# Nanobody mutations at the surface of a bacterial HNH endonuclease

A helical tryptophan, sitting directly after a proline, is the landmark of this site on a bacterial HNH endonuclease. An aspartate follows a turn later, and nearby loops supply a glutamine and several aliphatic side chains. The binder was a nanobody, numbered here sequentially along its chain. All structures and outcomes were computed rather than measured, so real binding may differ.

Target sequence: MAMARHKSRRDFLTGEDFLKAEREKARKLRQTKWWRRKCASGICYYCGRKFKPSELTMDHLIPLAQGGKSVRENLVPACKECNNKKKYLMPWEWDEYLARLKGGTNES

Starting binder: EVQLVESGGGLVQAGESLRLSCAASGSIFPLLYMGWYRQPPGKQREGVAAIFPDGNTFYAESVKGRFAISKANAKNTVYLQMNSLRPEDTAVYYCKVVTVDGSYWGQGTQVTVSS

At the start, binder Y33, Y37 and K96 met target D95. CDR2 lay across target Q66 and M90 to W92, while binder L32 and V100 reached the target loop carrying L61 and I62. Each trial mutated the current lead, and mutations carried forward only when the variant replaced it.

## CDR2 and the surface around target P91

Trial 1 combined P30G in CDR1 with F52M in CDR2. The proline had grazed target I62, and the phenylalanine had rested on target Q66 and P91. For this binder, the pair was predicted to help binding, and both were kept. The new residues had the same partners, while binder A50 gained contact with target W92. Flexible methionine may have let CDR2 settle closer, though neither mutation was isolated.

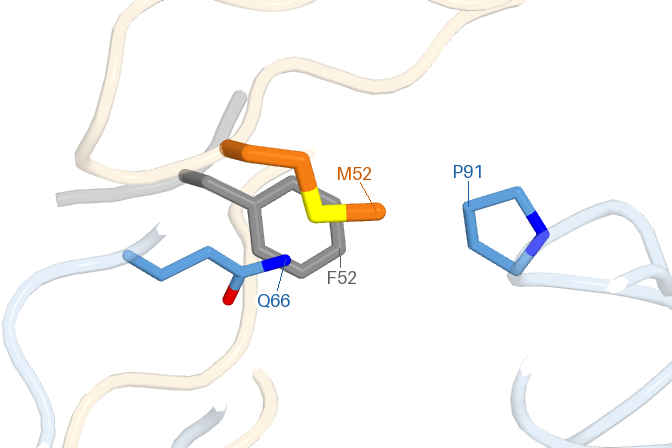
F52M beside target Q66 and P91, with the old side chain gray, the new one orange and target residues blue. In every panel, a dashed line is a polar contact in that particular model; the text counts only contacts that most of the models share.

Trial 2 made P53N and F58K in CDR2 and V100I in CDR3. The proline had touched target Q66, the phenylalanine target M90, P91 and W92, and the valine target I62. The verdict was improved predicted binding, and all three carried forward. Asparagine stayed against Q66, lysine retained M90 and P91, and isoleucine spanned target L61 and I62. Fuller coverage of that hydrophobic pair may have contributed.

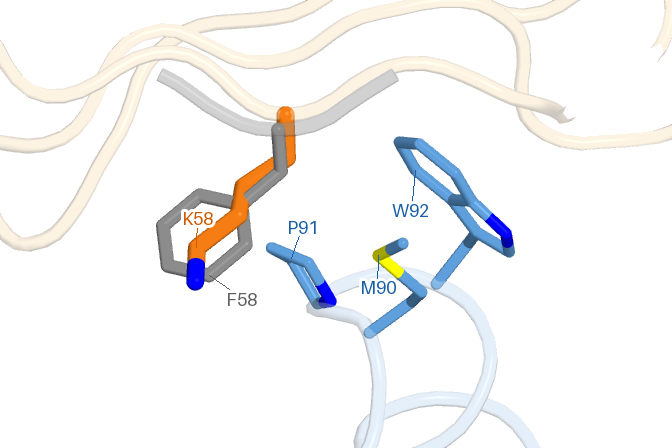
F58K against target M90, P91 and W92.

Trial 3, M52S, shortened a side chain lying on target P91. With it, the binder was expected to grip the target far worse. Serine only brushed target Q66, suggesting that this position needed nonpolar bulk to reach the proline ring.

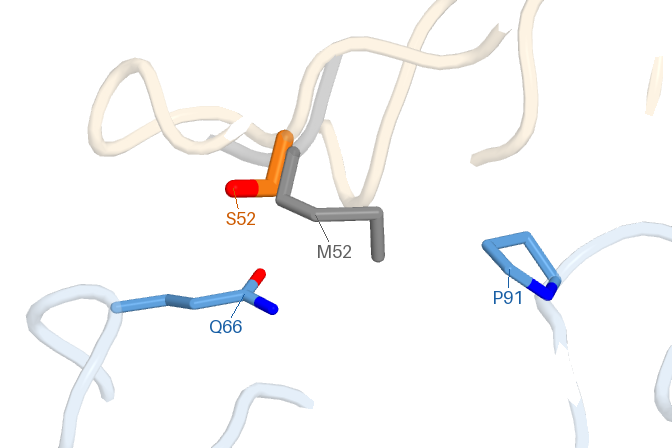
M52S near target Q66 and P91.

Trial 4, L32I, reshaped a CDR1 residue touching target I62. With it in place, the binder roughly matched the current lead in the predictions. Isoleucine leaned on target L61 instead, and binder I100 picked up target E73, apparently an even trade. The mutation was not kept.

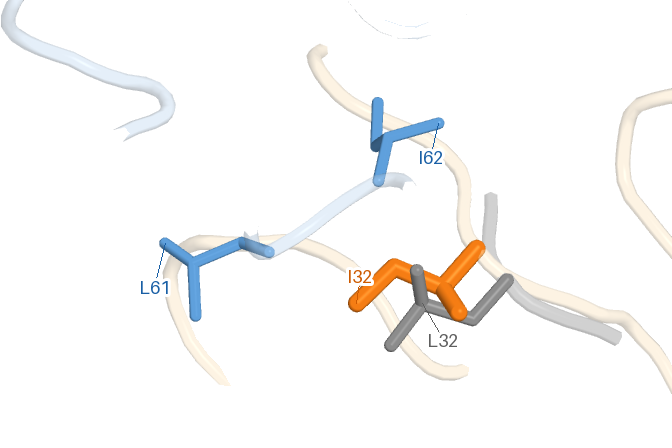
L32I beside target L61 and I62.

Trial 5 paired M52D with K58E. Both old residues had contacted target P91, and the lysine also target M90. For this variant, the computed strength of binding shrank sharply. The binder could not be placed reliably, plausibly because two carboxylates are costly to bury against a largely nonpolar patch.

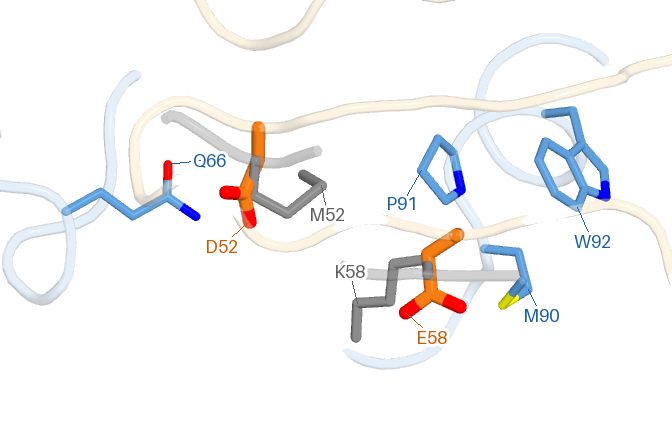
M52D and K58E with target Q66, M90, P91 and W92.

Trial 6, D54G, removed a CDR2 side chain that had rested against target Q66. The mutation helped predicted binding and joined the current lead. Glycine hardly met Q66, so added contact did not explain the gain. It may have eased the loop's turn or removed an awkward charge.

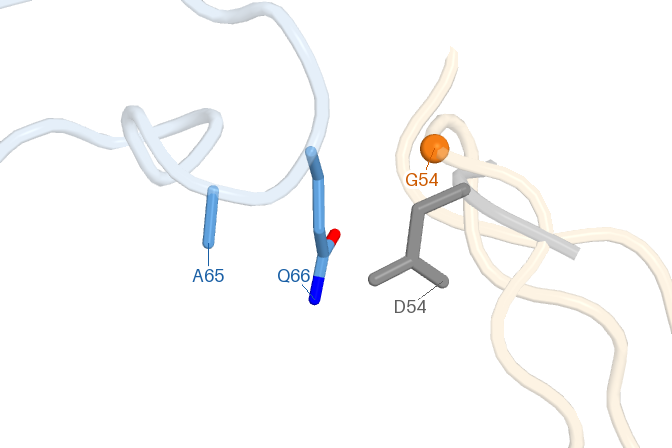
D54G next to target A65 and Q66.

Trial 7 combined L32I, M52S and K58Y. The leucine had touched target I62, the methionine target Q66 and P91, and the lysine target M90 and P91. The verdict was reduced predicted binding. Tyrosine covered target M90 to W92 and hydrogen-bonded to Q66, but serine lost P91 and isoleucine made only glancing contacts. The aromatic ring apparently could not offset those losses.

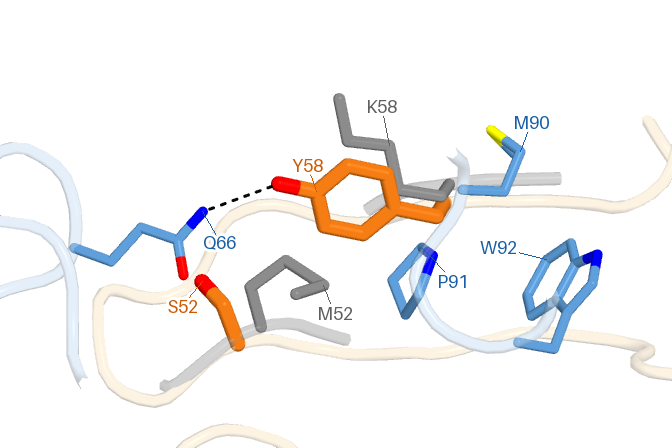
K58Y and M52S facing target Q66, M90, P91 and W92.

## CDR1 between target I62 and D95

Trial 8 made L31A and L32I, where the first leucine had skimmed target I62 and the second had pressed against it. With both, the modelled binder gripped the target far worse. Isoleucine kept I62, while alanine had no lasting partner. Since L32I alone had been neutral earlier, suspicion fell on L31A, perhaps through lost support for the loop.

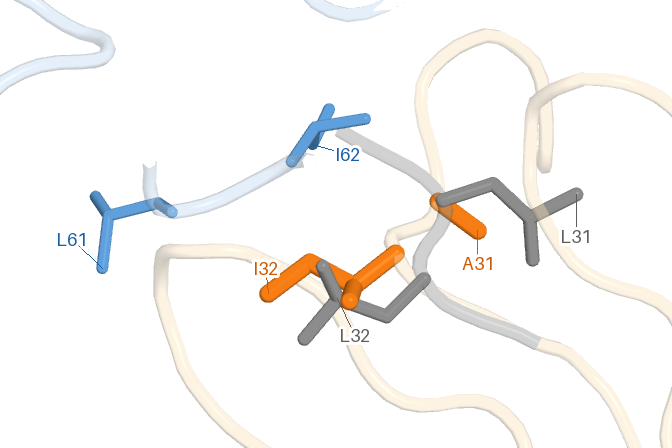
L31A and L32I near target L61 and I62.

Trial 9, Y33M, replaced a tyrosine that lay against target P91 and D95 and hydrogen-bonded to the latter. With it in place, the binder was predicted to underperform the current lead by a wide margin. Methionine found no stable contact, binder A50 lost P91, and binder M52 lost both P91 and target Q66. The tyrosine probably helped seat CDR2 as well.

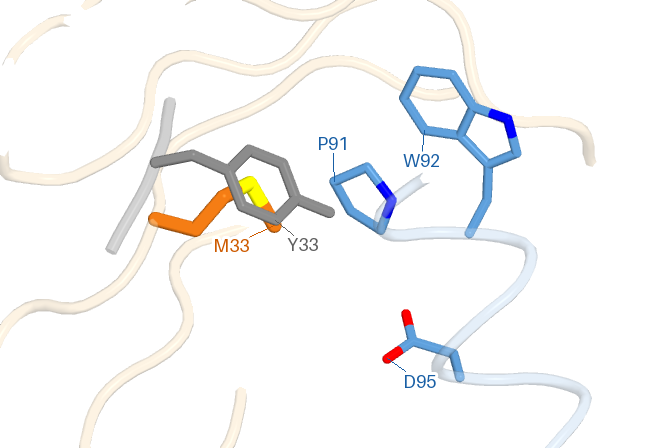
Y33M opposite target P91, W92 and D95.

Trial 10 brought together L32F, Y33H and N53S. The old residues had respectively touched target I62, engaged target P91 and D95, and hydrogen-bonded to the backbone of target Q66. The predicted strength of binding shrank. Histidine preserved the P91 contact and D95 bond, and serine bonded to Q66 through its own backbone. Phenylalanine covered target L61 and I62 but may have crowded binder I100, which lost I62.

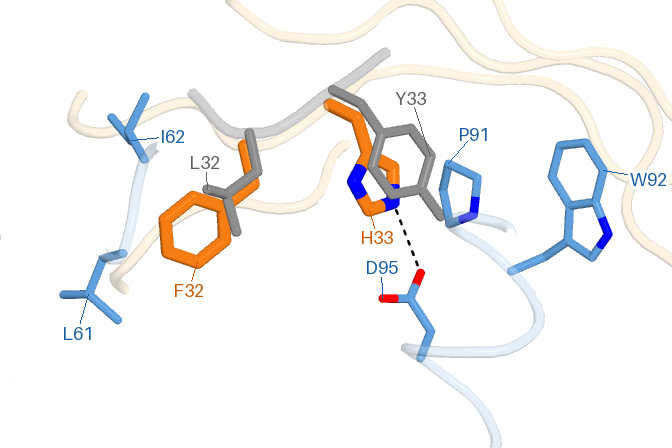
Y33H and L32F among target L61, I62, P91, W92 and D95.

## The target helix and its neighboring loops

Trial 11 combined M52S, K58P and V98S. The methionine had contacted target Q66 and P91, the lysine target M90 and P91, and the CDR3 valine, faintly, target D95. For this binder, the set hindered predicted binding. Proline kept the lysine's partners, but binder S52 left P91 and binder S98 had no regular contact. The known cost of M52S offered a likely explanation.

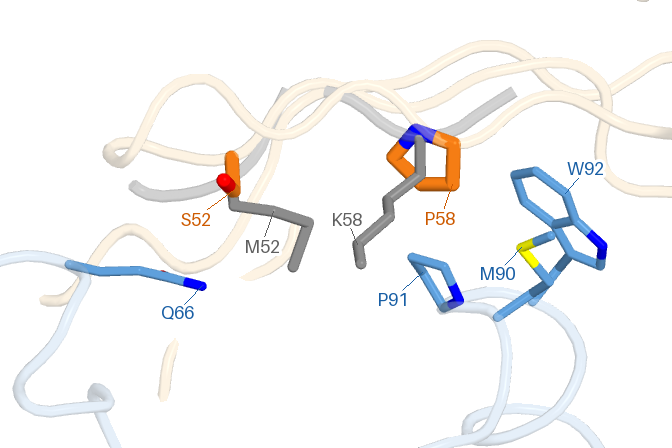
K58P and M52S beside target Q66, M90, P91 and W92.

Trial 12 paired L31I, at the fringe of target I62, with A50S, where the CDR2 alanine had sat on target P91. The computed verdict was greatly reduced binding. No dependable arrangement of the complex emerged. A hydroxyl may have been unwelcome against the proline, although branching at binder position 31 could also have mattered.

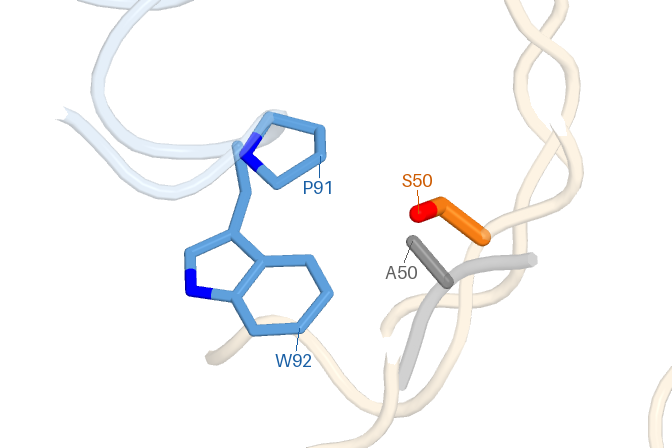
A50S next to target P91 and W92.

Trial 13 made G30M, L31V and N53Y. The first two positions had grazed target I62, and the asparagine had bonded to the backbone of target Q66. With these, the binder was expected to grip about the same, and the current lead stood. Methionine reached target I62 and N74, tyrosine met target I62 and G67, and valine stayed peripheral. Losing the hydrogen bond and binder I100's contact with I62 may have cancelled the extra packing.

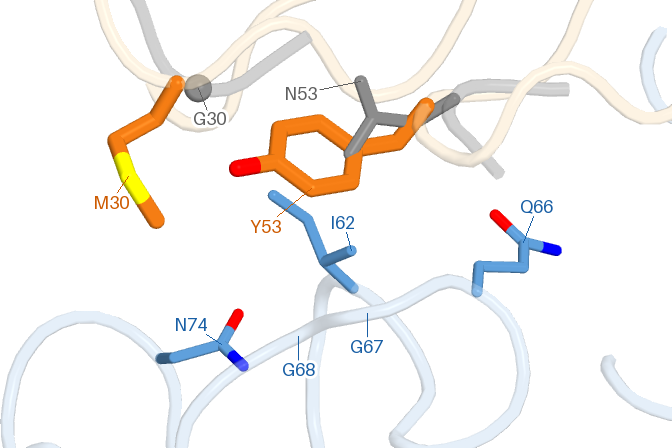
N53Y and G30M around target I62, Q66, G67 and N74.

Trial 14, Y33L, again replaced the tyrosine that engaged target P91 and D95. With leucine in place, the binder fell far short of the current lead in the predictions. Leucine still touched P91 but lost D95, implying that hydrophobic contact alone was insufficient here.

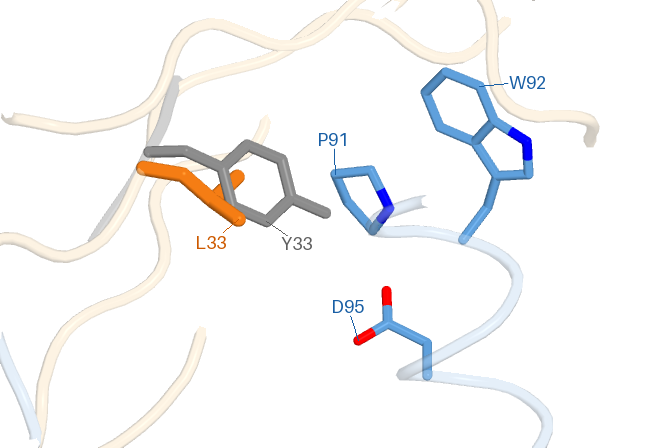
Y33L facing target P91, W92 and D95.

Trial 15 combined G30S, L32I and Y33L. The glycine had brushed target I62, the leucine had rested on it, and the tyrosine had bridged target P91 and D95. The expected strength of binding dropped steeply. The binder's placement was uncertain, and Y33L, damaging by itself, was the likeliest cause.

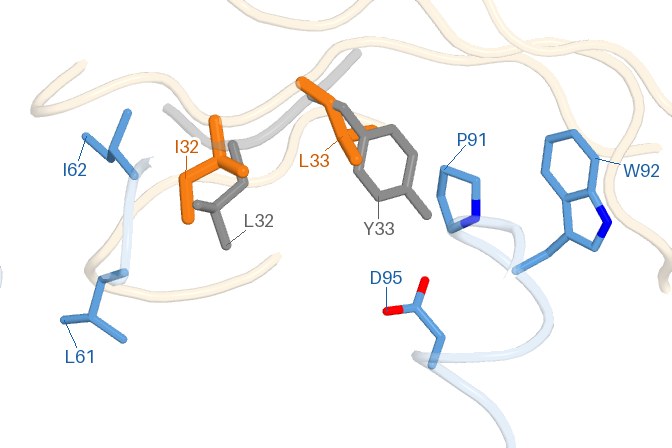
Y33L and L32I with target L61, I62, P91, W92 and D95.

Trial 16 introduced L32F, G54Q and V98R. The leucine had lain on target I62, while the glycine and valine had skimmed target Q66 and D95, respectively. Together the mutations were predicted to hinder binding. Yet phenylalanine covered target L61 and I62, glutamine met target Q66 and G67, and arginine formed a salt bridge with D95. These contacts did not explain the loss, though giving up glycine's flexibility might.

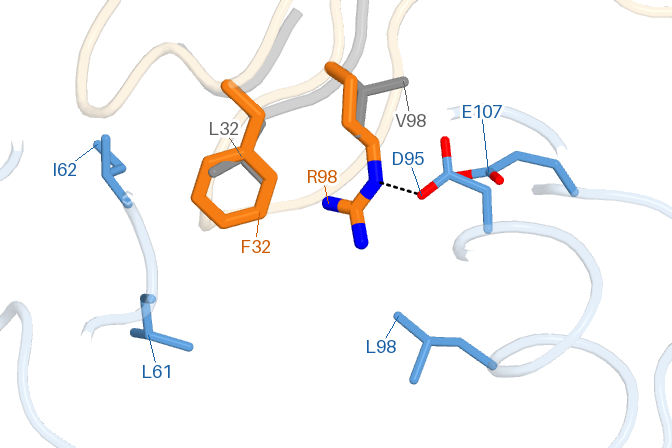
L32F and V98R near target L61, I62 and D95.

## The target's Q66 loop and the interface margins

Trial 17 paired L32I with N56D. The leucine had touched target I62, and the CDR2 asparagine had lacked a consistent partner. The verdict was improved modelled binding, and both were kept. Aspartate lay against target Q66 and hydrogen-bonded to it, the backbone of binder G54 also bonded to Q66, and isoleucine only grazed target L61 and I62. Glutamine's amide can donate a hydrogen bond to a carboxylate, making this network a plausible cause, though N56D was not tested alone.

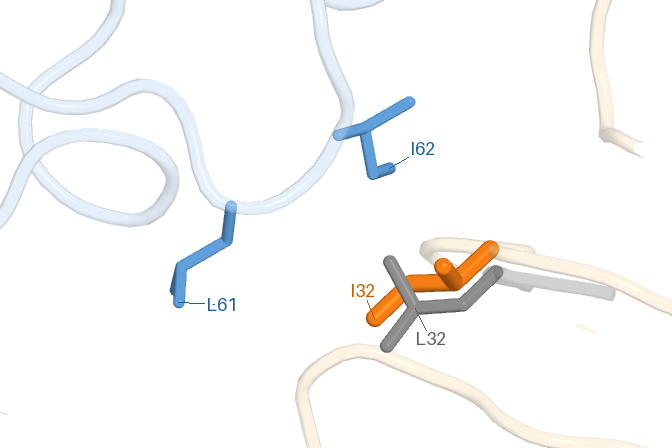
L32I alongside target L61 and I62.

Trial 18 made Y33N, D56N and I100L. The tyrosine had engaged target P91 and D95, the aspartate target Q66, and the isoleucine target L61 and I62. With these, the binder's predicted grip was far worse. Leucine kept both partners, but binder N33 scarcely reached P91, and binder positions 54 and 56 lost their bonds to Q66. Disrupting both polar sites probably accounted for the decline.

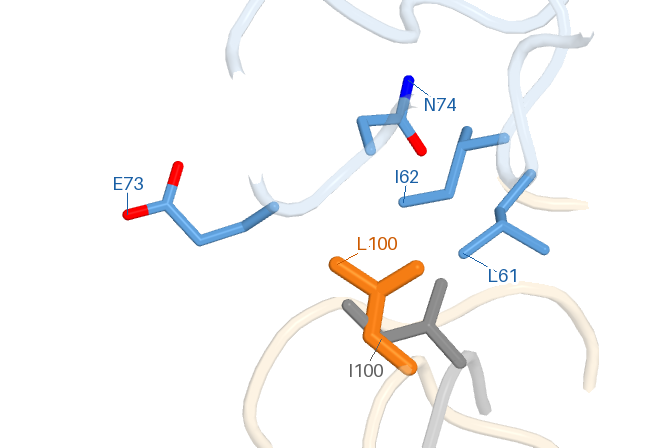
I100L near target L61, I62, E73 and N74.

Trial 19, M34S, changed a CDR1 residue with no persistent target contact. With it in place, the binder was computed to roughly match the current lead, which was retained. Serine also stayed clear of the target, presumably explaining the lack of effect.

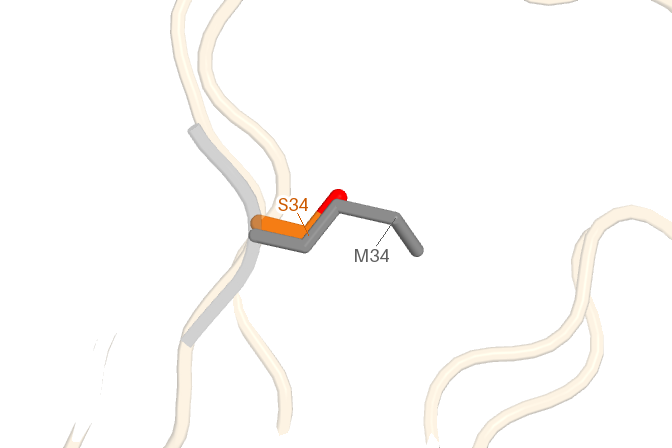
M34S, with no target residue close enough to draw.

## What the predictions favor at this site

The best design came from trial 17 and carried P30G, L32I, F52M, P53N, D54G, N56D, F58K and V100I. It was predicted to bind far better than the start, with a confidently modelled interface.

Final binder: EVQLVESGGGLVQAGESLRLSCAASGSIFGLIYMGWYRQPPGKQREGVAAIMNGGDTKYAESVKGRFAISKANAKNTVYLQMNSLRPEDTAVYYCKVVTIDGSYWGQGTQVTVSS

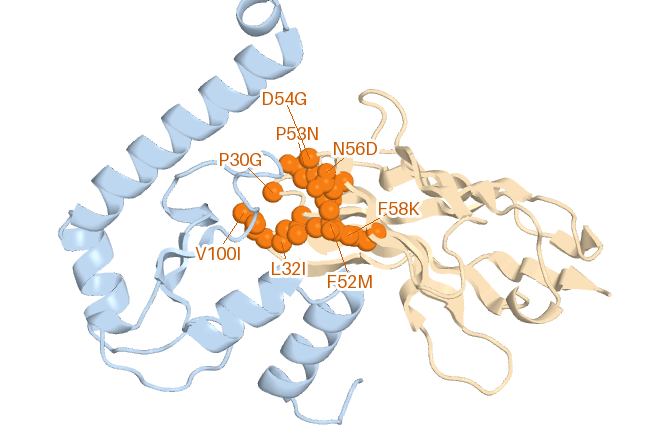
The final complex, with the target pale blue, the binder pale orange and side chains that differ from the start as orange spheres.

Above all, the predictions favored tyrosine at binder position 33, with its ring on target P91 and a hydrogen bond to target D95. Binder Y37 and K96, never mutated, added a hydrogen bond and a salt bridge to D95, and Y37 also contacted target W92.

In CDR2, they favored a small alanine at position 50 and a long nonpolar methionine at 52, with lysine at 58 lying across target M90 to W92. Target Q66 was best served by hydrogen bonds from binder N53, G54 and D56, while aliphatic binder I100 covered target L61 and I62.

The predictions argued against replacing binder Y33 or shrinking binder M52 to serine. Less certainly, because these mutations came in combinations, they disfavored acidic residues at binder positions 52 and 58, serine at 50, phenylalanine at 32, and alanine or isoleucine at 31. Larger side chains around the rim added contacts without improving predicted binding.